Client: The target is a DUF6968 domain-containing protein from Xanthomonas.

Target sequence: MTSIPIGDVFAQRELEFRGGDGSKQTVVVCLGKPVRDGDGPWRCPYLIEGASFRRQFWAVGEDSMQALVLAQKTVAVELEVLGKDRGGLFTWYGDTNLGLA

Starting antibody Fv, numbered sequentially along each chain: VH: QVQLQQSGPRLVRPSQTLSLTCAISGDSIDKFGSFWSWIRQSPSRGLEWLGRTFYQGKFYNEYAVSVKSRITVNPDTSRNQFTLQLNSVTPEDTALYYCARIHQVVWLPDFYYWGQGTLVTVSS VL: QSALTQPASVSGSPGQSITISCTGTSSDIGNFNDITWYQQHPDKAPKVLLYYVSKRASGVSSRFSGSKSGNTASLTISGLQAEDQADYHCSSIGITDGWVFGGGTKLTVL

Co-folded model of the target and the binder:
Amino acid sequence: MTSIPIGDVFAQRELEFRGGDGSKQTVVVCLGKPVRDGDGPWRCPYLIEGASFRRQFWAVGEDSMQALVLAQKTVAVELEVLGKDRGGLFTWYGDTNLGLA
Amino acid sequence: QVQLQQSGPRLVRPSQTLSLTCAISGDSIDKFGSFWSWIRQSPSRGLEWLGRTFYQGKFYNEYAVSVKSRITVNPDTSRNQFTLQLNSVTPEDTALYYCARIHQVVWLPDFYYWGQGTLVTVSS
Amino acid sequence: QSALTQPASVSGSPGQSITISCTGTSSDIGNFNDITWYQQHPDKAPKVLLYYVSKRASGVSSRFSGSKSGNTASLTISGLQAEDQADYHCSSIGITDGWVFGGGTKLTVL
């Protein structure tokens, strides 16, 4: 299985996104519980969701702890690129440091 | 500007192993978030994903269920390339084979690159 | 069989609009926005037109637009031109396999 559902939300963070058009929306980042398929690597699912977009994917790791750490780093990259694509900016409590890695 | 250059034989006999190589320039095979994939296309099956390799601390592989028992995708960091090995081929494996790079972060411009394609015929 | 269902063919006249559908399941389409549309002319590799449902690839005309409703993604080509005659494919990153494709649609411009 190459994609996984988010499952029960394990951890989350609420962000504000200011779009290039001046719009604002709340964006929630969710991490699901890391899971393993047989003898394969661990996968930590993540979800980035706002009013105008939804992205669900995963990061892999050698154990559940590494998968969780790499999921946060992966989300940070996704948000940076999404911000550039939409001409906007993510903040956490008004700070561009989102505390995700 | 990632470029993918394919090489390998165009004729393979039934029961043998099909082997293709995809050389990468303009990017590193161990770059975070890149999925280095093999796809094939035939009139009867259309476009069909076969498998991929990707790096997250080490290389991982994922294979399509339909070929999982016969396929191996091998990354080679020293040559910056990846290979397809498909064992025990039959004439149904005759297809136009592509390598491709798909980035995990779909928001990137040009997150996709395709090789030029290699027509492989499986015949006696 | 393709995991995603497309019509085998569609046709239109120059200047008209046409829509090509791509239908899957909630696991392939409904719950995910990793949907990509490709244009393929004879003897050439597929070229990405749209990704993430509706985002146009660099250099792609605004005549190409995309949408999704429920388990169906749609590619719309407005102002149809002769060079639009090609095969069109959809793909998704689904739960069951890592990358699934539709069967393809042949567009004929009359």

Consultant: Every structure and every effect on binding here is a computer prediction, not a measurement.

Client: What happens with heavy F32M together with light D34S?

Consultant: Predicted binding is reduced. The pair trades an aromatic ring in CDR-H1 for a flexible side chain and removes a negative charge from CDR-L1. Neither this design nor the starting one can be placed reliably on the target, so contacts cannot explain the drop. The starting design remains the running best.

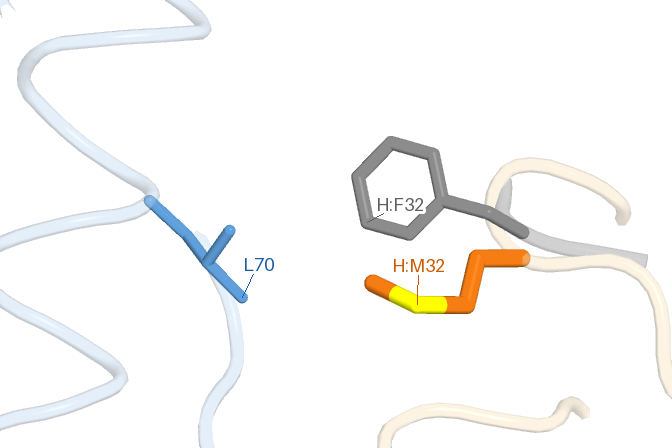
Heavy F32M near target Leu70, with the old binder laid onto the new pose, the old side chain in gray, the new one in orange and the target in blue. Dashes in these pictures mark polar contacts in a single prediction; the text follows the consensus of the predictions, so the two can differ.

Client: What about heavy V106R with light D34Y?

Consultant: This design is inferior to the running best by the score. A small hydrophobic residue in CDR-H3 becomes long and positive, while light Asp34 becomes aromatic. The binding position remains uncertain, and neither substitution can be blamed separately.

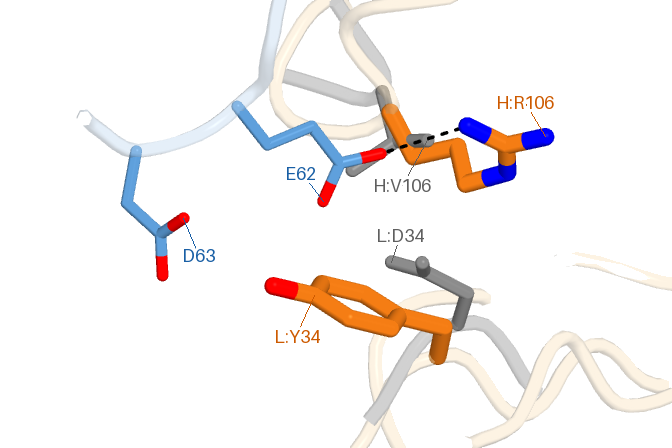
Light D34Y and heavy V106R with target Glu62 and Asp63, the old binder overlaid on the new pose.

Client: How does heavy W107Y fare?

Consultant: It reduces predicted binding. Tyrosine keeps this CDR-H3 position aromatic, with a smaller ring system and a hydroxyl, but there is no dependable pose to show why that matters.

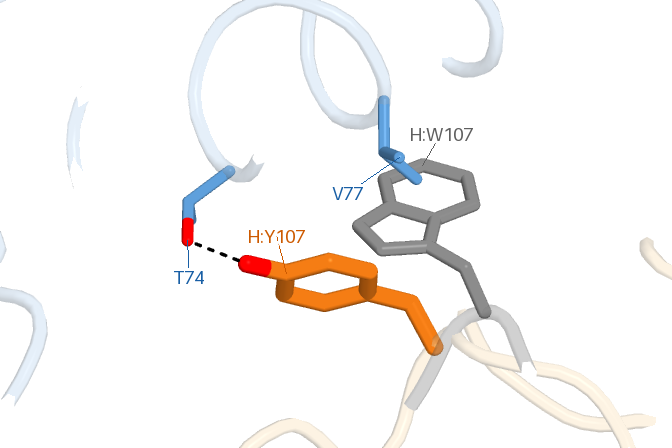
Heavy W107Y with target Thr74 and Val77, the old binder overlaid on the new pose.

Client: And phenylalanine at that position, heavy W107F?

Consultant: Predicted binding is essentially unchanged. Heavy Phe107 rests against target Leu82, a reasonable hydrophobic pairing, but the starting tryptophan has no trustworthy contacts to compare it with. The substitution is not carried forward.

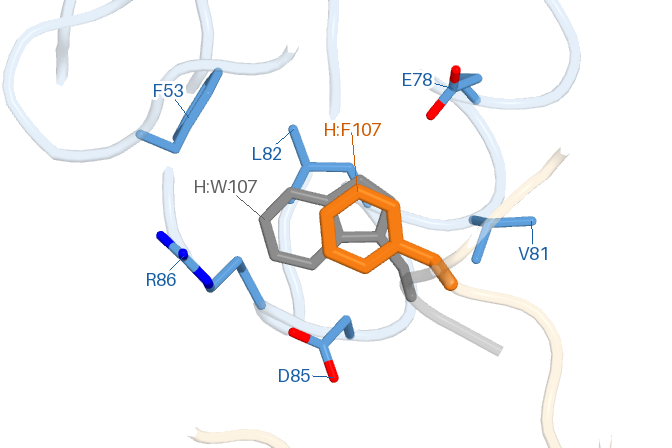
Heavy W107F among target Phe53, Glu78, Val81, Leu82, Asp85 and Arg86.

Client: What comes of light D34Q plus light Y51S?

Consultant: The design is inferior by the score. It neutralizes a CDR-L1 charge and strips an aromatic ring from the framework. With no credible placement before or after, the cause stays open.

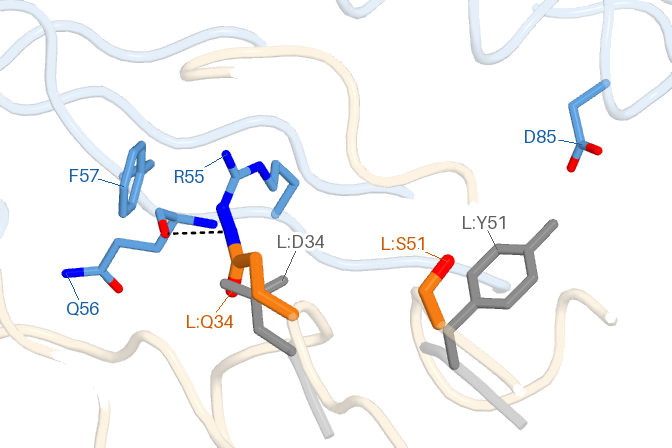
Light D34Q and Y51S with target Arg55, Gln56, Phe57 and Asp85.

Client: Suppose two lysines go in, heavy Q56K and heavy L108K?

Consultant: Predicted binding is reduced. Positive charges replace a neutral amide in CDR-H2 and a hydrophobic side chain in CDR-H3. The complex is too uncertain to say what either lysine meets.

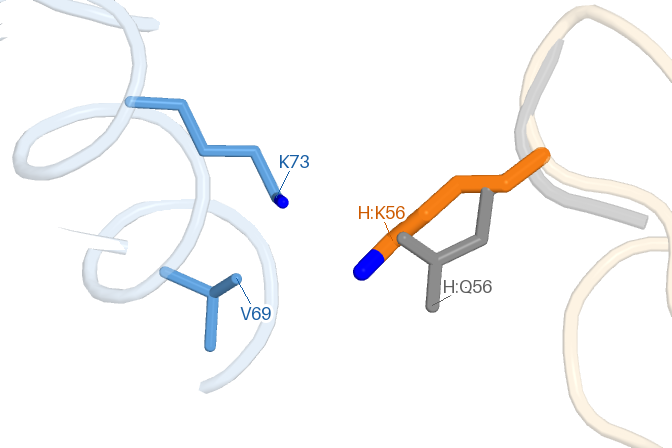
Heavy Q56K with target Val69 and Lys73, the old binder overlaid on the new pose.

Client: What does heavy Y60E do?

Consultant: It is inferior to the running best by the score. An aromatic side chain in CDR-H2 gives way to a smaller, acidic one. Losing the ring may cost packing surface, though neither model is firm enough to show that.

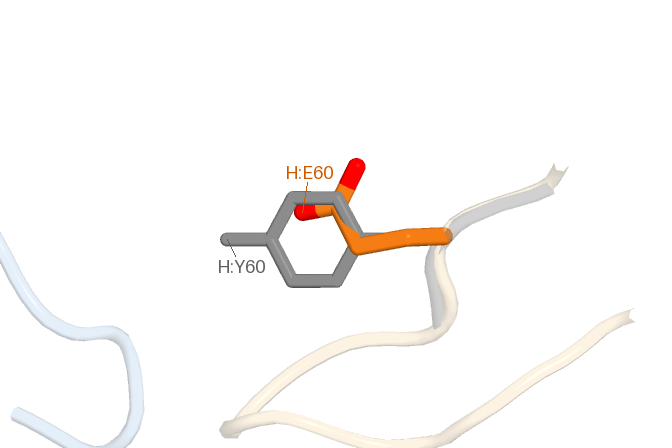
Heavy Y60E, with the old binder overlaid on the new pose and no target residue close enough to draw.

Client: And light D34Q on its own?

Consultant: Predicted binding is reduced, again without a reliable pose. This design does isolate the substitution, and all the designs replacing light Asp34 have lost ground, which suggests that its negative charge is useful.

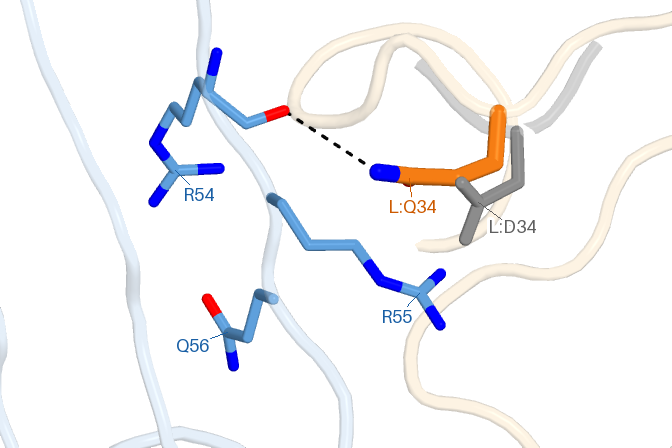
Light D34Q beside target Arg54, Arg55 and Gln56.

Client: How about light A57P?

Consultant: By the score, it is inferior. Proline restricts the backbone and removes an amide hydrogen, which might disturb CDR-L2, but there are no dependable contacts to account for the result.

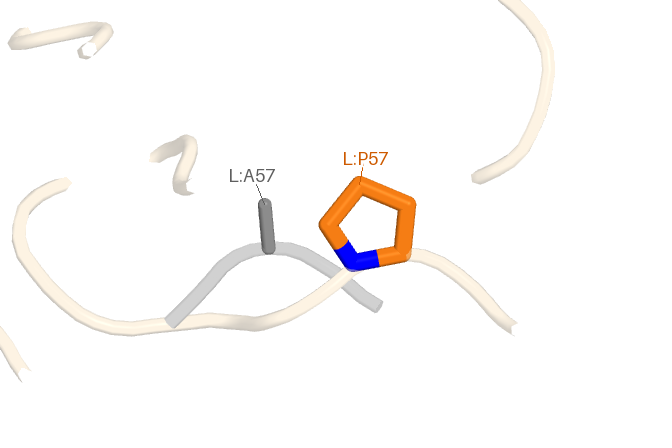
Light A57P, with no target residue close enough to draw.

Client: What is the effect of heavy Q56I with heavy L108V?

Consultant: The pair reduces predicted binding. Isoleucine cannot make glutamine's side-chain hydrogen bonds, and valine has a shorter reach than leucine. Either could matter, but the antibody's placement is unresolved.

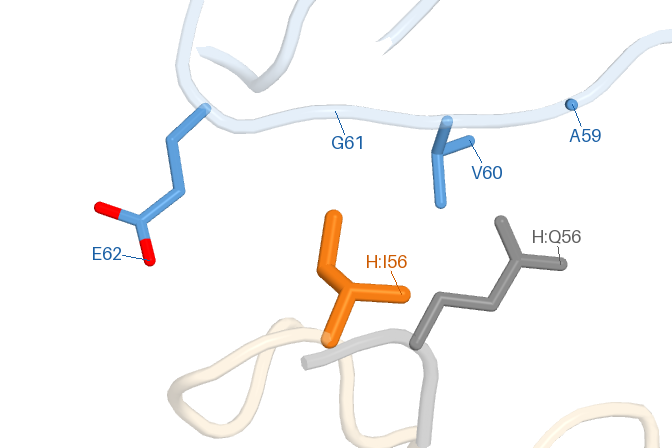
Heavy Q56I with target Ala59, Val60, Gly61 and Glu62.

Client: What about light I93F?

Consultant: That design is inferior by the score, so the starting sequence is still the running best. A bulky ring may fit this CDR-L3 position poorly, although no well-defined complex backs up that inference.

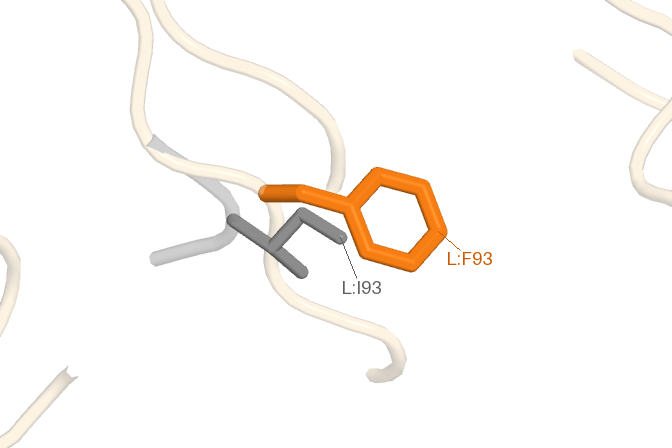
Light I93F, with the old binder overlaid on the new pose and no target residue within drawing range.

Client: And heavy S34D combined with light I93V?

Consultant: Predicted binding is greatly improved, and the antibody now takes up a well-defined position on the target. The new residues' own contacts explain little: heavy Asp34, in CDR-H1, has no lasting contact, and light Val93 only grazes target Ser3 and Phe57. They may help the loops adopt a suitable shape, but their contributions cannot be separated. Both are carried forward in the new running best.

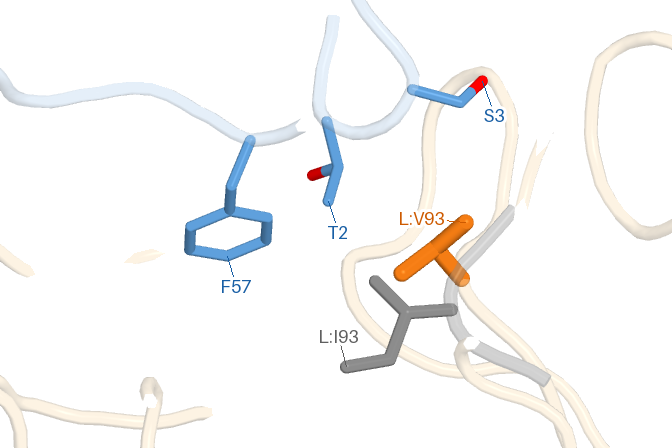
Light I93V with target Thr2, Ser3 and Phe57.

Client: From there, what do heavy F32L and heavy Q56R do?

Consultant: The design is far inferior by the score. In the running best, heavy Phe32 lies against target Lys73 and Thr74, while heavy Gln56 sits against target Ala59 and Val60 and hydrogen-bonds to the Val60 backbone. After the substitutions, the antibody can no longer be placed reliably. Leucine may cover the helix less well, or arginine may be too long for that backbone bond. Neither is kept.

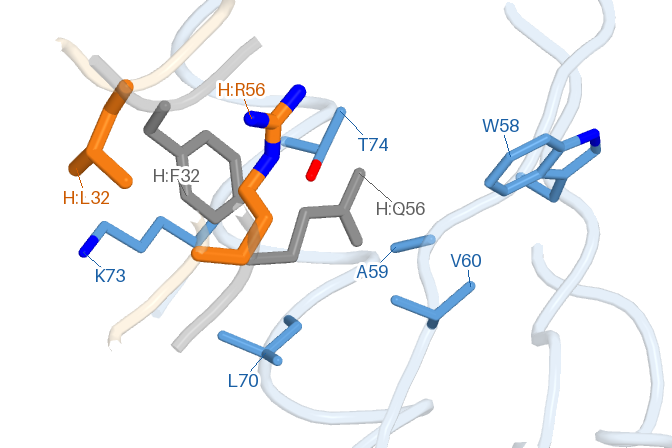
Heavy Q56R and F32L laid onto the earlier design's pose, with target Trp58, Ala59, Val60, Leu70, Lys73 and Thr74.

Client: How does heavy W107F fare alongside light V93T?

Consultant: Predicted binding is reduced. Heavy Trp107 nestles against target Phe53, Arg55, Val81, Leu82 and Asp85 and hydrogen-bonds to target Glu78. Phenylalanine, smaller and lacking the ring NH, retains only Arg55 and Leu82. Light Thr93 brushes target Thr2 instead of Ser3 and Phe57.

Elsewhere, the light Gly98 backbone gains a hydrogen bond to target Thr2, but light Ser27 and Phe32 let go of target Ser3, and light Asn33 loses its bond to the target Arg54 backbone. These losses plausibly outweigh the gain. Still, heavy W107F alone makes little difference in the starting design, so it cannot simply take the blame. The running best stands.

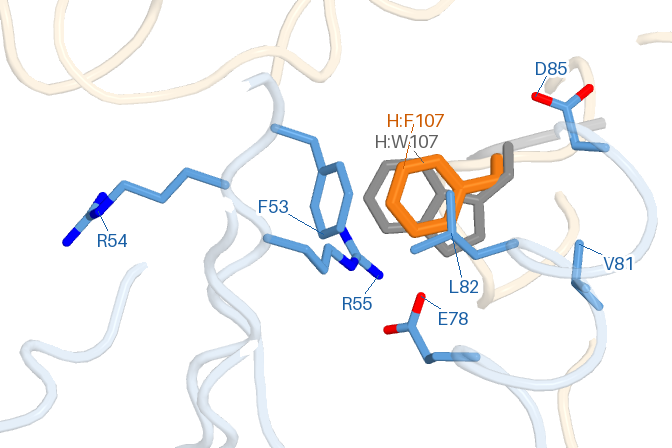
Heavy W107F with target Phe53, Arg54, Arg55, Glu78, Val81, Leu82 and Asp85.

Client: What happens with heavy G33L?

Consultant: This design is superior by the score. Glycine at this CDR-H1 position makes no persistent contact, whereas leucine reaches target Thr74 and Val77 on a helix. The threonine's methyl group and the valine offer a small nonpolar patch, and covering it probably explains the gain. Heavy Leu33 joins the running best.

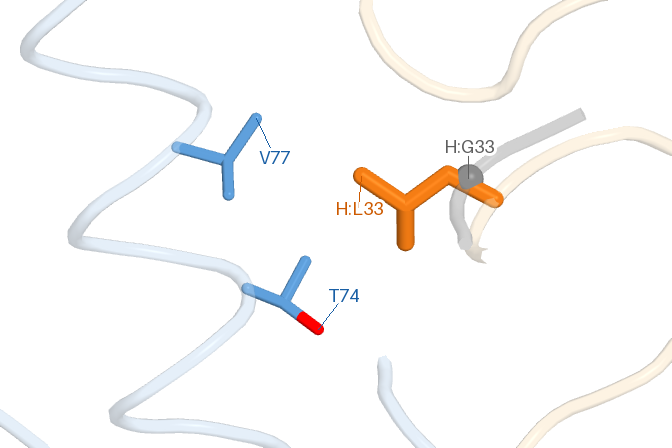
Heavy G33L with target Thr74 and Val77.

Client: What about heavy F111P with light W99I?

Consultant: Predicted binding is improved by a large margin. Neither position, in CDR-H3 and CDR-L3 respectively, holds a steady contact with the target before or after, so direct contacts do not explain it. Replacing two bulky aromatics, one with a backbone-restricting proline, may change how the loops settle against each other. The credit belongs to the pair, and both enter the running best.

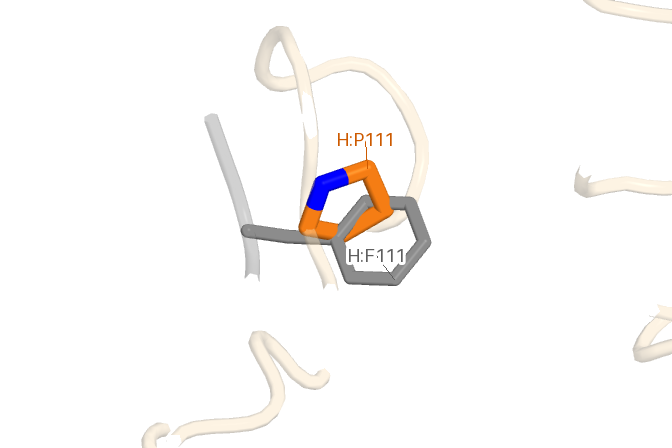
Heavy F111P, with no target residue near enough to be shown.

Client: And heavy L33H?

Consultant: It is inferior to the running best by the score. Like leucine, histidine lies against target Thr74 and Val77, and it adds a hydrogen bond to Thr74. Meanwhile, the light Gly94 backbone loses a hydrogen bond to target Ser3. That loss, or the cost of taking a polar ring out of water, may outweigh the new bond. Heavy Leu33 stays.

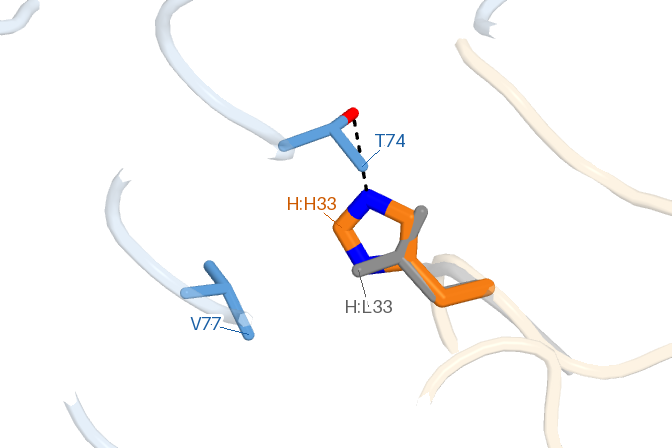
Heavy L33H with target Thr74 and Val77.

Client: Which design is best overall?

Consultant: The one carrying heavy G33L, S34D and F111P with light I93V and W99I. It is far superior to the starting design by the score, and its interface is predicted with confidence.

Its sequence: VH: QVQLQQSGPRLVRPSQTLSLTCAISGDSIDKFLDFWSWIRQSPSRGLEWLGRTFYQGKFYNEYAVSVKSRITVNPDTSRNQFTLQLNSVTPEDTALYYCARIHQVVWLPDPYYWGQGTLVTVSS VL: QSALTQPASVSGSPGQSITISCTGTSSDIGNFNDITWYQQHPDKAPKVLLYYVSKRASGVSSRFSGSKSGNTASLTISGLQAEDQADYHCSSVGITDGIVFGGGTKLTVL

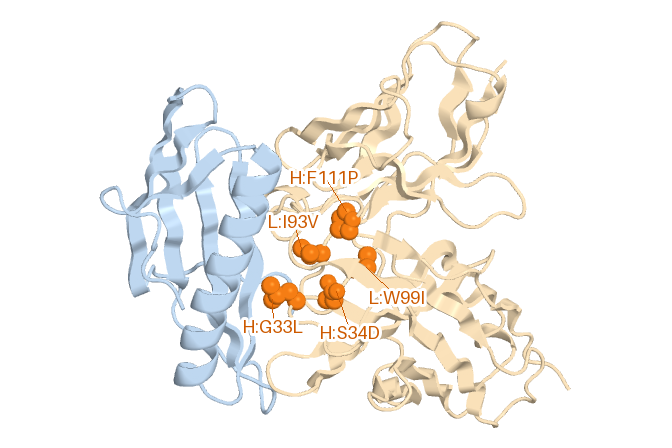
The whole final complex, with the target in pale blue, the binder in pale orange and the side chains that differ from the start as orange spheres.

Client: So what does this target want from a binder?

Consultant: The predictions favor hydrophobic cover for its helical surface: heavy Phe32 on target Lys73, heavy Leu33 on target Thr74 and Val77, and heavy Val105 and Leu108 on target Val81. At heavy position 107 they favor a large aromatic that can donate a hydrogen bond, with tryptophan spanning helix and strand and bonding to target Glu78.

Along the target's strands, they favor aromatic packing combined with polar groups that reach the backbone. Heavy Phe35, Phe54 and Tyr60 together cover target Phe57, Trp58 and Val60. Heavy Gln56 and Gln104 bond to the backbones of target Val60 and Trp58 respectively, and light Asn33 and Tyr52 to that of target Arg54.

The modelled salt bridges call for complementary charges: light Asp34 with target Arg55, light Lys55 with target Asp85, heavy Lys58 with target Glu62, and heavy Glu62 with target Arg43. At the target's N-terminus, Thr2 and Ser3 meet the compact light Val93 and backbone hydrogen bonds from light Ser27, Gly94 and Ile95. Many of these roles are read from the model alone, with no substitution to test them.

Client: And what should a designer avoid?

Consultant: The predictions disfavor neutralizing light Asp34, and placing glutamate at heavy 60, tyrosine at heavy 107, phenylalanine at light 93 or proline at light 57, though those comparisons come from poorly defined complexes. In the well-defined pose, they disfavor histidine in place of heavy Leu33, heavy W107F paired with light V93T, and especially heavy F32L paired with heavy Q56R. They favor keeping heavy Asp34 with light Val93, and heavy Pro111 with light Ile99, pairs that bring the largest predicted gains while touching the target little or not at all.